The target is a bacterial helix-turn-helix transcriptional regulator, possibly a single domain of the full protein. Its site is a largely hydrophobic surface formed by several helices and adjoining loops, which a 92-residue minibinder meets mainly through its second helix.

Target sequence: MVYQLNSSKLKLIRGLMGVTQKQFADLVGVDTKSVSAWEVGRSIANQDNVKRVVQFVGEKNFEQIDAWFYNTDTQRLMNDLQRKVSPTCVH

Starting binder sequence: SLEEYRKRFSSITLIALNLQANVLLGYWKAEEKKGKKLKSKEVKLLGGIIVKGTKLSKNKVKVTTRDKKTGIIADFIVDVKTNEVELISMKQ

Computed backbone of the complex, before any changes:
């Protein structure tokens, strides 16, 4: 399976983890400067680094994030994470 | 009921709980290499929700959440190998 990782998807993942770029890099096993460059779109993570991210996140979780990315306004999702993460329903 | 409460969690919230459990396991692995024996740690999600993690095994974390709106305190078991999140208790 070939996974794709862009800056928006990476920002979402790190936001869900609740960690800094340095903490993310340490946990995933990549260079901190690379994480910064990927998030601003200065460079694109190579497939070895994408695999490291997917291994940490889990393939199932990554695929669900992909689905959310395609079907969800990314900006609205990031605003919800910054506000809070809690159970909510209409009922 | 527990079953009804579980259905109220958004998919994104469940993913966040799963990823937080992975972060905690990484933290505990690092502390164990230093010879420390740690079983719990409090972690905050974005938005100010307090999440406490308790290590259950190599791949399982109990995650406790507090919902400020309802006052509900909930416990989940997160399996980081299967990425499954199971709500096991709630109280208000």
């Amino acid at each position: 399976m070939v996974y794709q990782l862009n800056s928006s998807k990476l920002k979402l993942i790190r936001g869900l983890m609740g960690v800094t770029q340095k903490q993310f890099a340490d946990l995933v096993g990549v260079d901190t400067k690379s994480v910064s460059a990927w998030e601003v779109g200065r460079s694109i993570a190579n497939q070895d680094n994408v695999k490291r991210v997917v291994q940490f996140v889990g393939e199932k979780n990554f695929e669900q994030i992909d689905a959310w990315f395609y079907n969800t306004d990314t900006q609205r999702l990031m605003n919800d994470l910054q506000r809070k993460v809690s159970p909510t329903c209409v009922h | 009921s527990l079953e009804e409460y579980r259905k109220r969690f958004s998919s994104i919230t469940l993913i966040a709980l799963n990823l937080q459990a992975n972060v905690l396991l990484g933290y505990w692995k690092a502390e164990e290499k230093k010879g420390k024996k740690l079983k719990s740690k409090e972690v905050k999600l974005l938005g100010g929700i307090i999440v406490k993690g308790t290590k259950l095994s190599k791949n399982k974390v109990k995650v406790t959440t507090r919902d400020k709106k309802t006052g509900i305190i909930a416990d989940f078991i997160v399996d980081v190998k299967t990425n499954e999140v199971e709500l096991i208790s709630m109280k208000q």

All structures and effects on binding here are computed, and nothing has been measured. Every change is in the binder. Each mutant is built on and compared with the reference, the best design so far, and its changes carry forward only if it ranks higher.

## Mutant 1

The change p.Phe9His alters a loop residue that rests on target Pro87. It is predicted to be tolerated. His9 keeps no steady contact, the binder shifts, and its Asn18 loses a hydrogen bond to target Asn61, so neither interaction seems essential here.

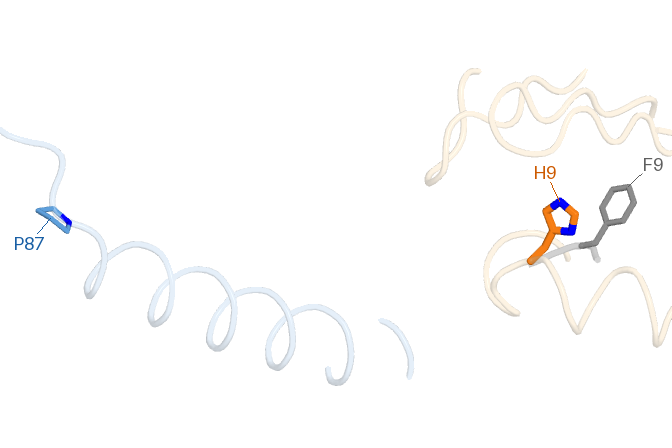
The p.Phe9His change near target Pro87, with the old side chain gray, the new one orange and target residues blue. Throughout, dashed lines are the polar contacts of just the one model drawn; some don't hold up in repeat predictions, and the text doesn't count them.

## Mutant 2

In helix 2, p.Ala16Tyr enlarges a residue touching target Leu16. Predicted affinity decreases. Tyr16 still meets that leucine, but binder Asn18 loses its bond to target Asn61. The ring may be too bulky to let the helix seat well.

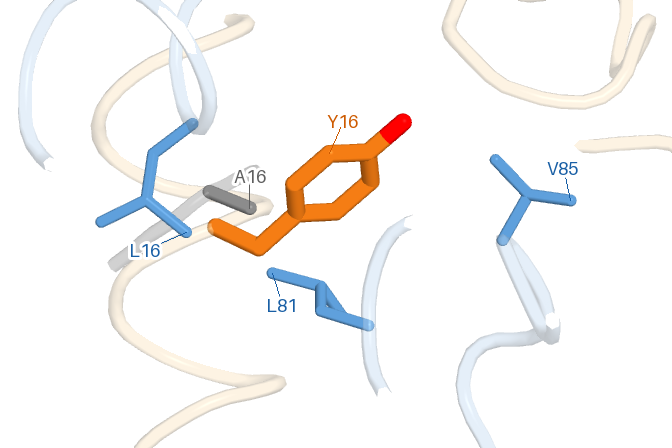
The p.Ala16Tyr change with target Leu16, Leu81 and Val85.

## Mutant 3

The pair p.Lys69Gln + p.Asn83Ser alters a loop lysine without steady target contact and a strand 5 asparagine that touches target Lys60 and hydrogen-bonds to Asn61. The ranking hardly moves. The binder shifts, Gln69 stays unengaged and Ser83 only grazes those partners, suggesting that this polar contact is dispensable.

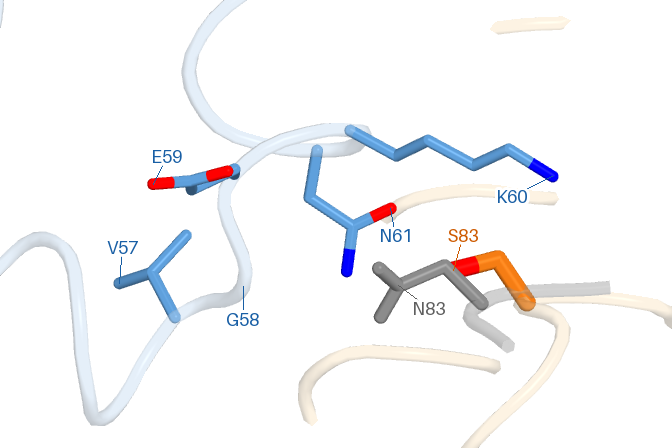
The p.Asn83Ser change near target Lys60 and Asn61.

## Mutant 4

Both changes in p.Leu19Tyr + p.Gln20Val lie in helix 2. Leu19 nestles against target Leu16, Met17 and Val57, while Gln20 touches Met17 and hydrogen-bonds to the backbone of target Leu16 and Met17. Predicted affinity falls sharply, and the binder cannot be placed reliably. Crowding by tyrosine, valine's inability to make those bonds, or both could be responsible.

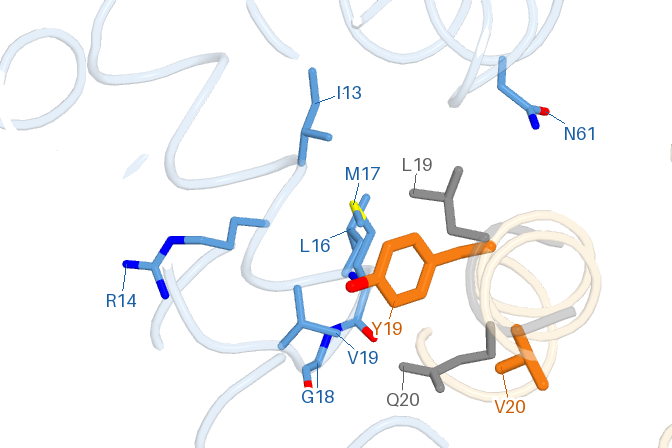
The p.Leu19Tyr + p.Gln20Val mutant laid onto the earlier pose, near target Leu16, Met17 and Asn61.

## Mutant 5

With p.Gln20Leu + p.Ile49Tyr, the same glutamine is replaced along with a strand 2 residue lying against target Lys84, Val85 and Ser86. This mutant ranks far lower. No dependable pose emerges, and the two effects cannot be separated.

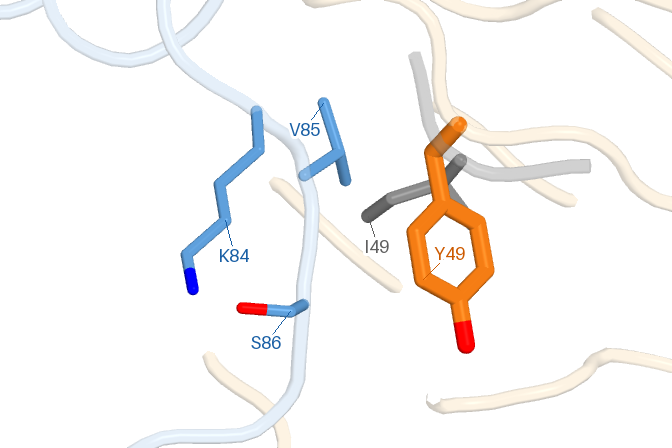
The p.Ile49Tyr change laid onto the earlier pose, beside target Lys84, Val85 and Ser86.

## Mutant 6

Alone, p.Gln20Tyr replaces the amide that bonds to the backbone of target Leu16 and Met17. It is predicted to be severely damaging. Tyr20 finds no lasting contact, and binder Leu46 leaves target Gly15. A slender hydrogen-bond donor probably suits these backbone carbonyls better than a ring does.

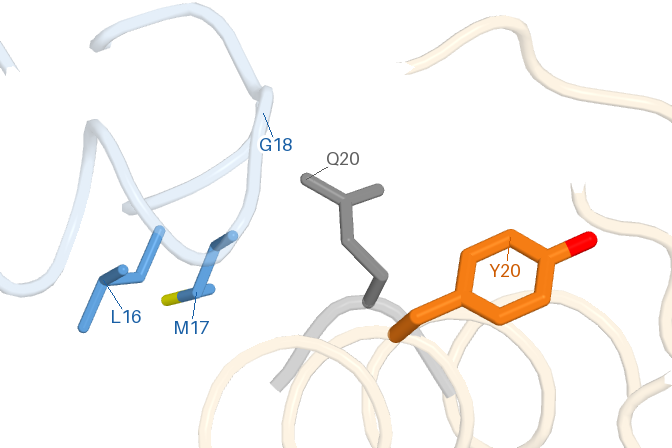
The p.Gln20Tyr change with target Leu16, Met17 and Gly18.

## Mutant 7

In p.Val23Ile + p.Asp67Val, the helix 2 valine sits among target Met17, Val19, Leu27 and Phe56, and the strand 3 aspartate touches target Pro87. The pair is computed to be highly unfavorable. The binder's placement becomes uncertain, leaving no contacts to explain the loss.

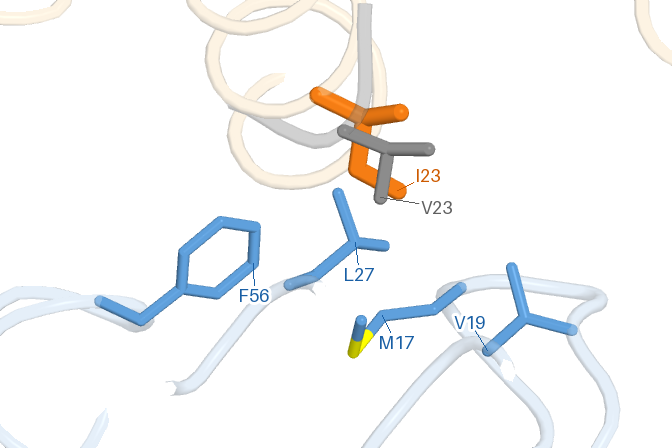
The p.Val23Ile change with target Met17, Val19, Leu27 and Phe56.

## Mutant 8

The pair p.Val23Ile + p.Asp67Tyr revisits the valine in that hydrophobic cluster and the aspartate on target Pro87. It ranks lower. In a shifted pose, Ile23 keeps target Met17, Leu27 and Phe56 but loses Val19, Tyr67 meets target Val85, and binder Ile15 gains target Asn61. Isoleucine may overfill the cluster, though the milder loss than in mutant 7 shows that position 67 also matters.

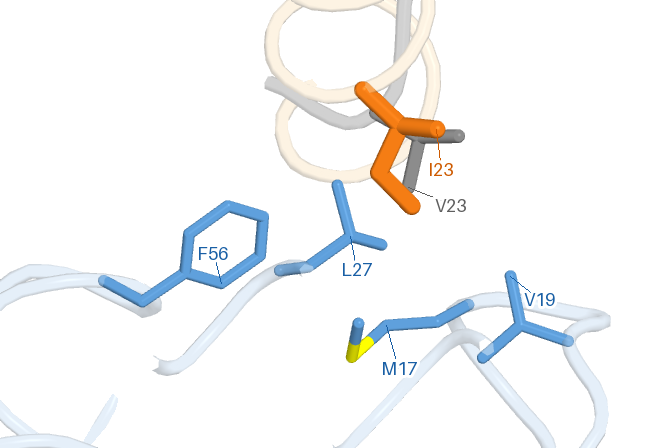
The p.Val23Ile change among target Met17, Val19, Leu27 and Phe56.

## Mutant 9

Next, p.Ile12Lys + p.Gln20Ala replaces a helix 2 isoleucine touching target Leu16, Trp68 and Leu77, along with the backbone-bonding glutamine. Predicted affinity decreases steeply, with no trustworthy pose. Losing the amide would fit mutant 6, but the lysine's share is unknown.

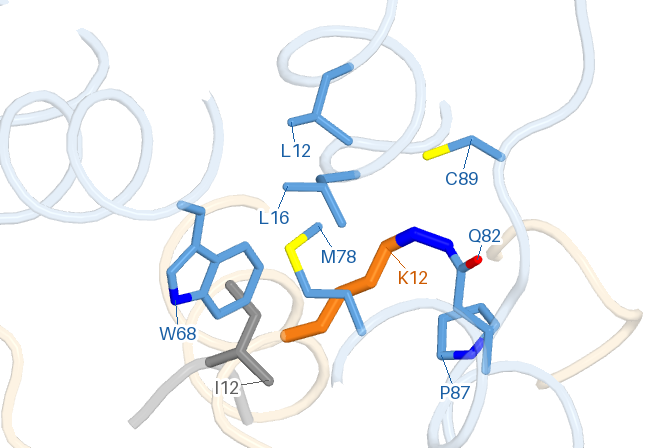
The p.Ile12Lys change with target residues including Leu12, Leu16 and Trp68.

## Mutant 10

Combining p.Ile12Lys + p.Val23Ile alters the contacts with both target Trp68 and the cluster around target Met17. The result ranks far below the reference. The binding mode is unresolved, so neither change can be singled out.

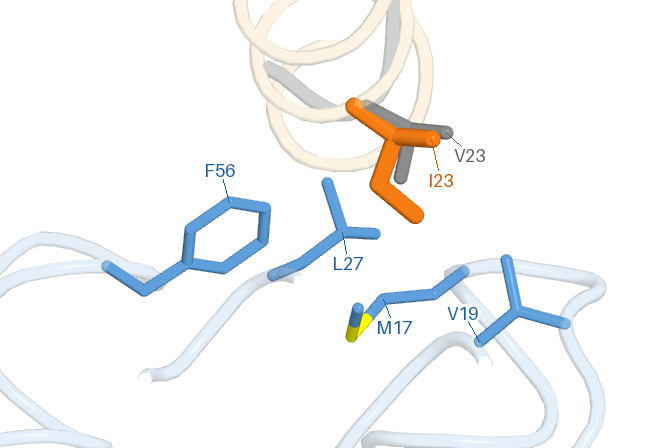
The p.Val23Ile change laid onto the earlier pose, with target Met17, Val19, Leu27 and Phe56.

## Mutant 11

In p.Ile12Val + p.Leu46Phe, the isoleucine on target Leu16, Trp68 and Leu77 shrinks, and a loop leucine on target Gly15 and Leu81 grows. Predicted affinity falls. Val12 no longer reaches target Leu16, Phe46 adds target Val85, and the shifted binder loses its Asn18 bond to target Asn61. Either size change could disturb the helix's seating.

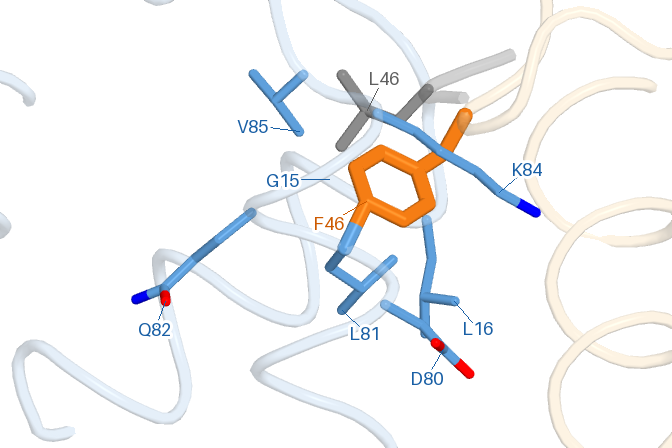
The p.Leu46Phe change with target Gly15, Leu81 and Val85.

## Mutant 12

The pair p.Ile12Lys + p.Asn22Arg replaces that isoleucine and a helix 2 asparagine that just brushes target Phe56. Predicted affinity rises greatly, and this mutant becomes the reference.

Arg22 lies along target Phe56 and Val57 and hydrogen-bonds to their backbone. Lys12 retains target Leu16 and Trp68, binder Ile15 trades target Ile65 for Trp68, and binder Leu46 leaves target Gly15. Arginine's reach and hydrogen-bond donors plausibly explain the gain, especially as Lys12 appears in poorly ranked mutants, but neither change is tested alone.

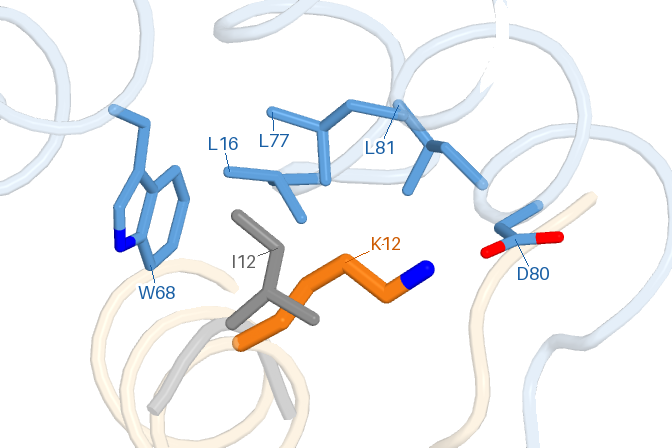
The p.Ile12Lys change with target Leu16, Trp68 and Leu77.

## Mutant 13

The change p.Leu46Val shortens the loop leucine, which now only skims target Gly18 and Val19. Predicted affinity is essentially unchanged. Val46 lightly touches target Gly15, so this side chain seems to contribute little in this pose.

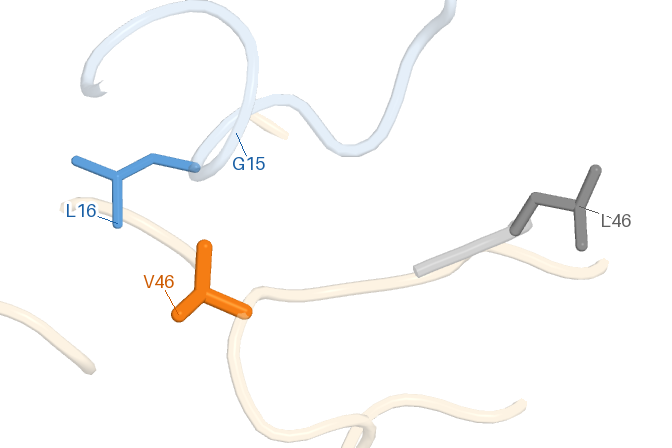
The p.Leu46Val change near target Gly15 and Leu16, with the old binder laid onto the new pose.

## Mutant 14

In helix 2, p.Ile15Ala trims a side chain touching target Asn61, Gln64 and Trp68. The mutant ranks about level with the reference. Ala15 keeps only the tryptophan, suggesting that packing against the polar residues adds little.

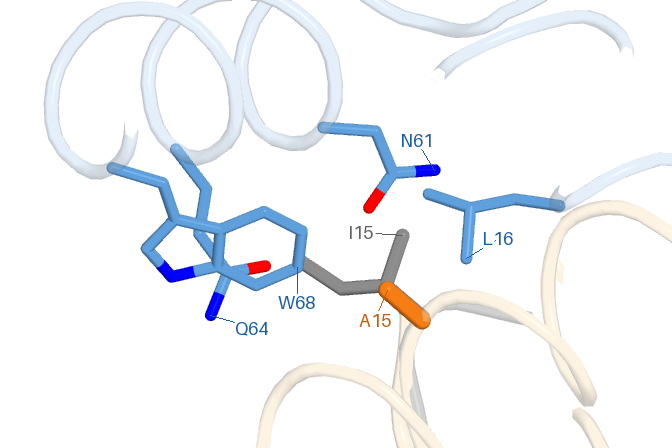
The p.Ile15Ala change with target Asn61, Gln64 and Trp68.

## Mutant 15

With p.Ala16Val, the alanine against target Leu16 gains a small branch. This is predicted to be advantageous, and Val16 joins Lys12 and Arg22 in the new reference. It keeps the leucine contact and may fill space without tyrosine's bulk. The binder also shifts: Gln20 loses its bond to target Leu16 and its packing on Met17, and Val23 leaves target Phe56. The contacts alone therefore do not explain the gain.

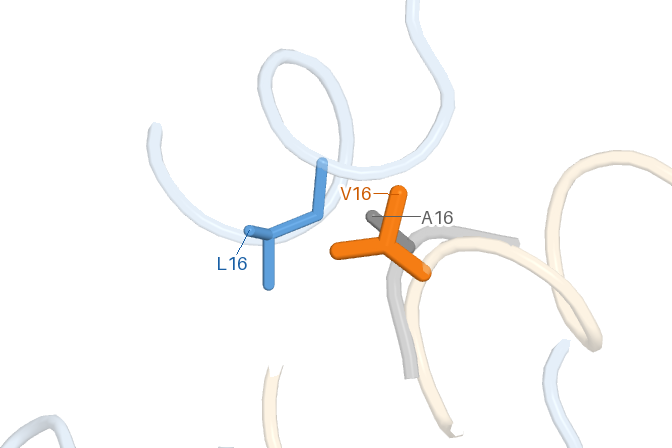
The p.Ala16Val change against target Leu16.

## Mutant 16

Within helix 2, p.Lys12Met + p.Tyr27Ser replaces the lysine on target Trp68 and a tyrosine that touches target Gln23 and Leu27 and hydrogen-bonds to Gln23. Predicted affinity decreases sharply. Met12 adds target Leu77 and Leu81, while Ser27 scarcely reaches target Leu27. As the binder moves, Gln20 regains backbone bonding, Val16 trades target Leu16 for Leu81, and Leu19 loses target Met17 and Asn61. Either change might unseat the helix.

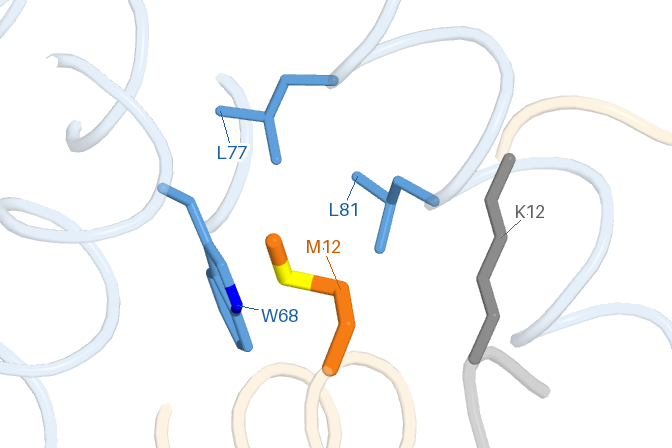
The p.Lys12Met change with target Trp68, Leu77 and Leu81, the old binder laid onto the new pose.

## Mutant 17

Alone, p.Lys12Trp replaces the lysine resting on target Trp68. It is computed to be strongly unfavorable. Trp12 contacts target Leu12, Leu16 and Trp68. In the shifted binder, Phe9 and Thr13 reach target Pro87 and Gln20 bonds to target Leu16, but Leu46 leaves target Gly18 and Val19. The large ring may force a poorer overall fit despite the added contacts.

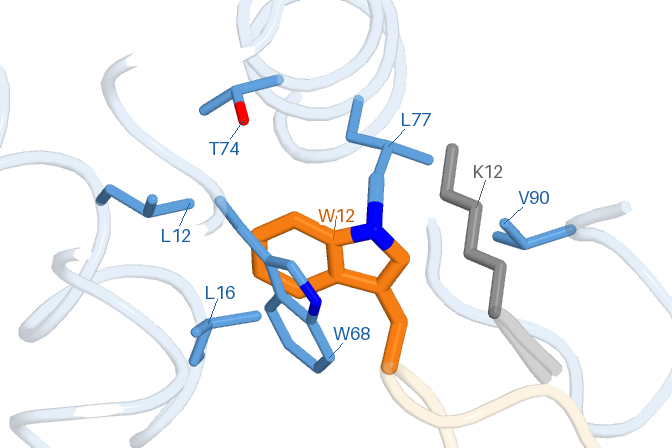
The p.Lys12Trp change with target Leu12, Leu16 and Trp68, the old binder laid onto the new pose.

## Mutant 18

The change p.Leu19Met alters the central helix 2 residue touching target Leu16, Met17, Val57 and Asn61. The mutant ranks far lower. Met19 exchanges target Met17 for Ile65 and the binder shifts, with Leu46 leaving target Val19 while Gln20 and Val23 recover target Leu16 and Phe56, respectively. This pocket seems to prefer leucine's compact, branched shape.

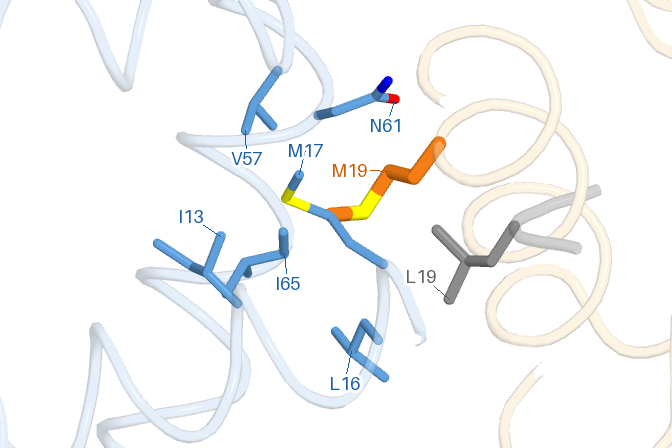
The p.Leu19Met change with target Leu16, Met17, Val57 and Ile65, the old binder laid onto the new pose.

## What the target favors

The best design is mutant 15, carrying p.Ile12Lys + p.Ala16Val + p.Asn22Arg. It ranks far above the start, with a confidently predicted interface.

Final binder sequence: SLEEYRKRFSSKTLIVLNLQARVLLGYWKAEEKKGKKLKSKEVKLLGGIIVKGTKLSKNKVKVTTRDKKTGIIADFIVDVKTNEVELISMKQ

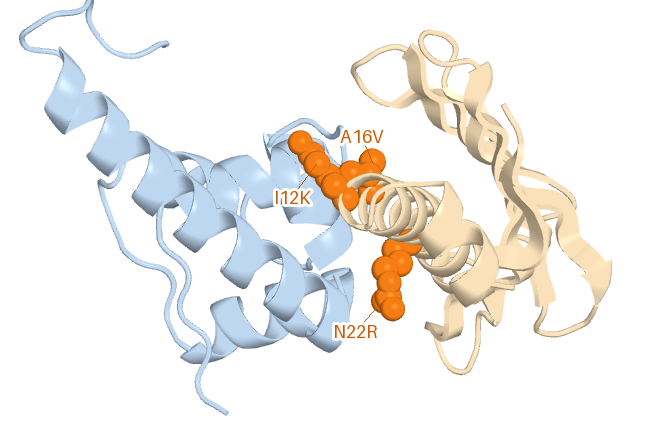
The final complex, with the target pale blue, the binder pale orange and side chains differing from the start as orange spheres.

The predictions favor an interface carried by binder helix 2, with compact aliphatic side chains at its center: Val16 on target Leu16, Leu19 among target Leu16, Met17 and Val57, and Val23 against target Met17, Val19 and Leu27. Around these, they favor Arg22 bonding to the backbone of target Phe56 and Val57, paired with Lys12 on target Trp68.

Binder Tyr27, bonded to target Gln23, looks worth keeping, although it is never changed alone. So does binder Gln20: every mutant replacing it ranks far lower, even though its contacts fade in the final pose. Binder positions 9, 15, 46, 69 and 83 accept some substitutions without predicted gain.

The predictions argue against aromatic rings at binder positions 12, 16 and 20, methionine at 19 and, less certainly, isoleucine at 23. On this surface, they favor a close fit over added bulk.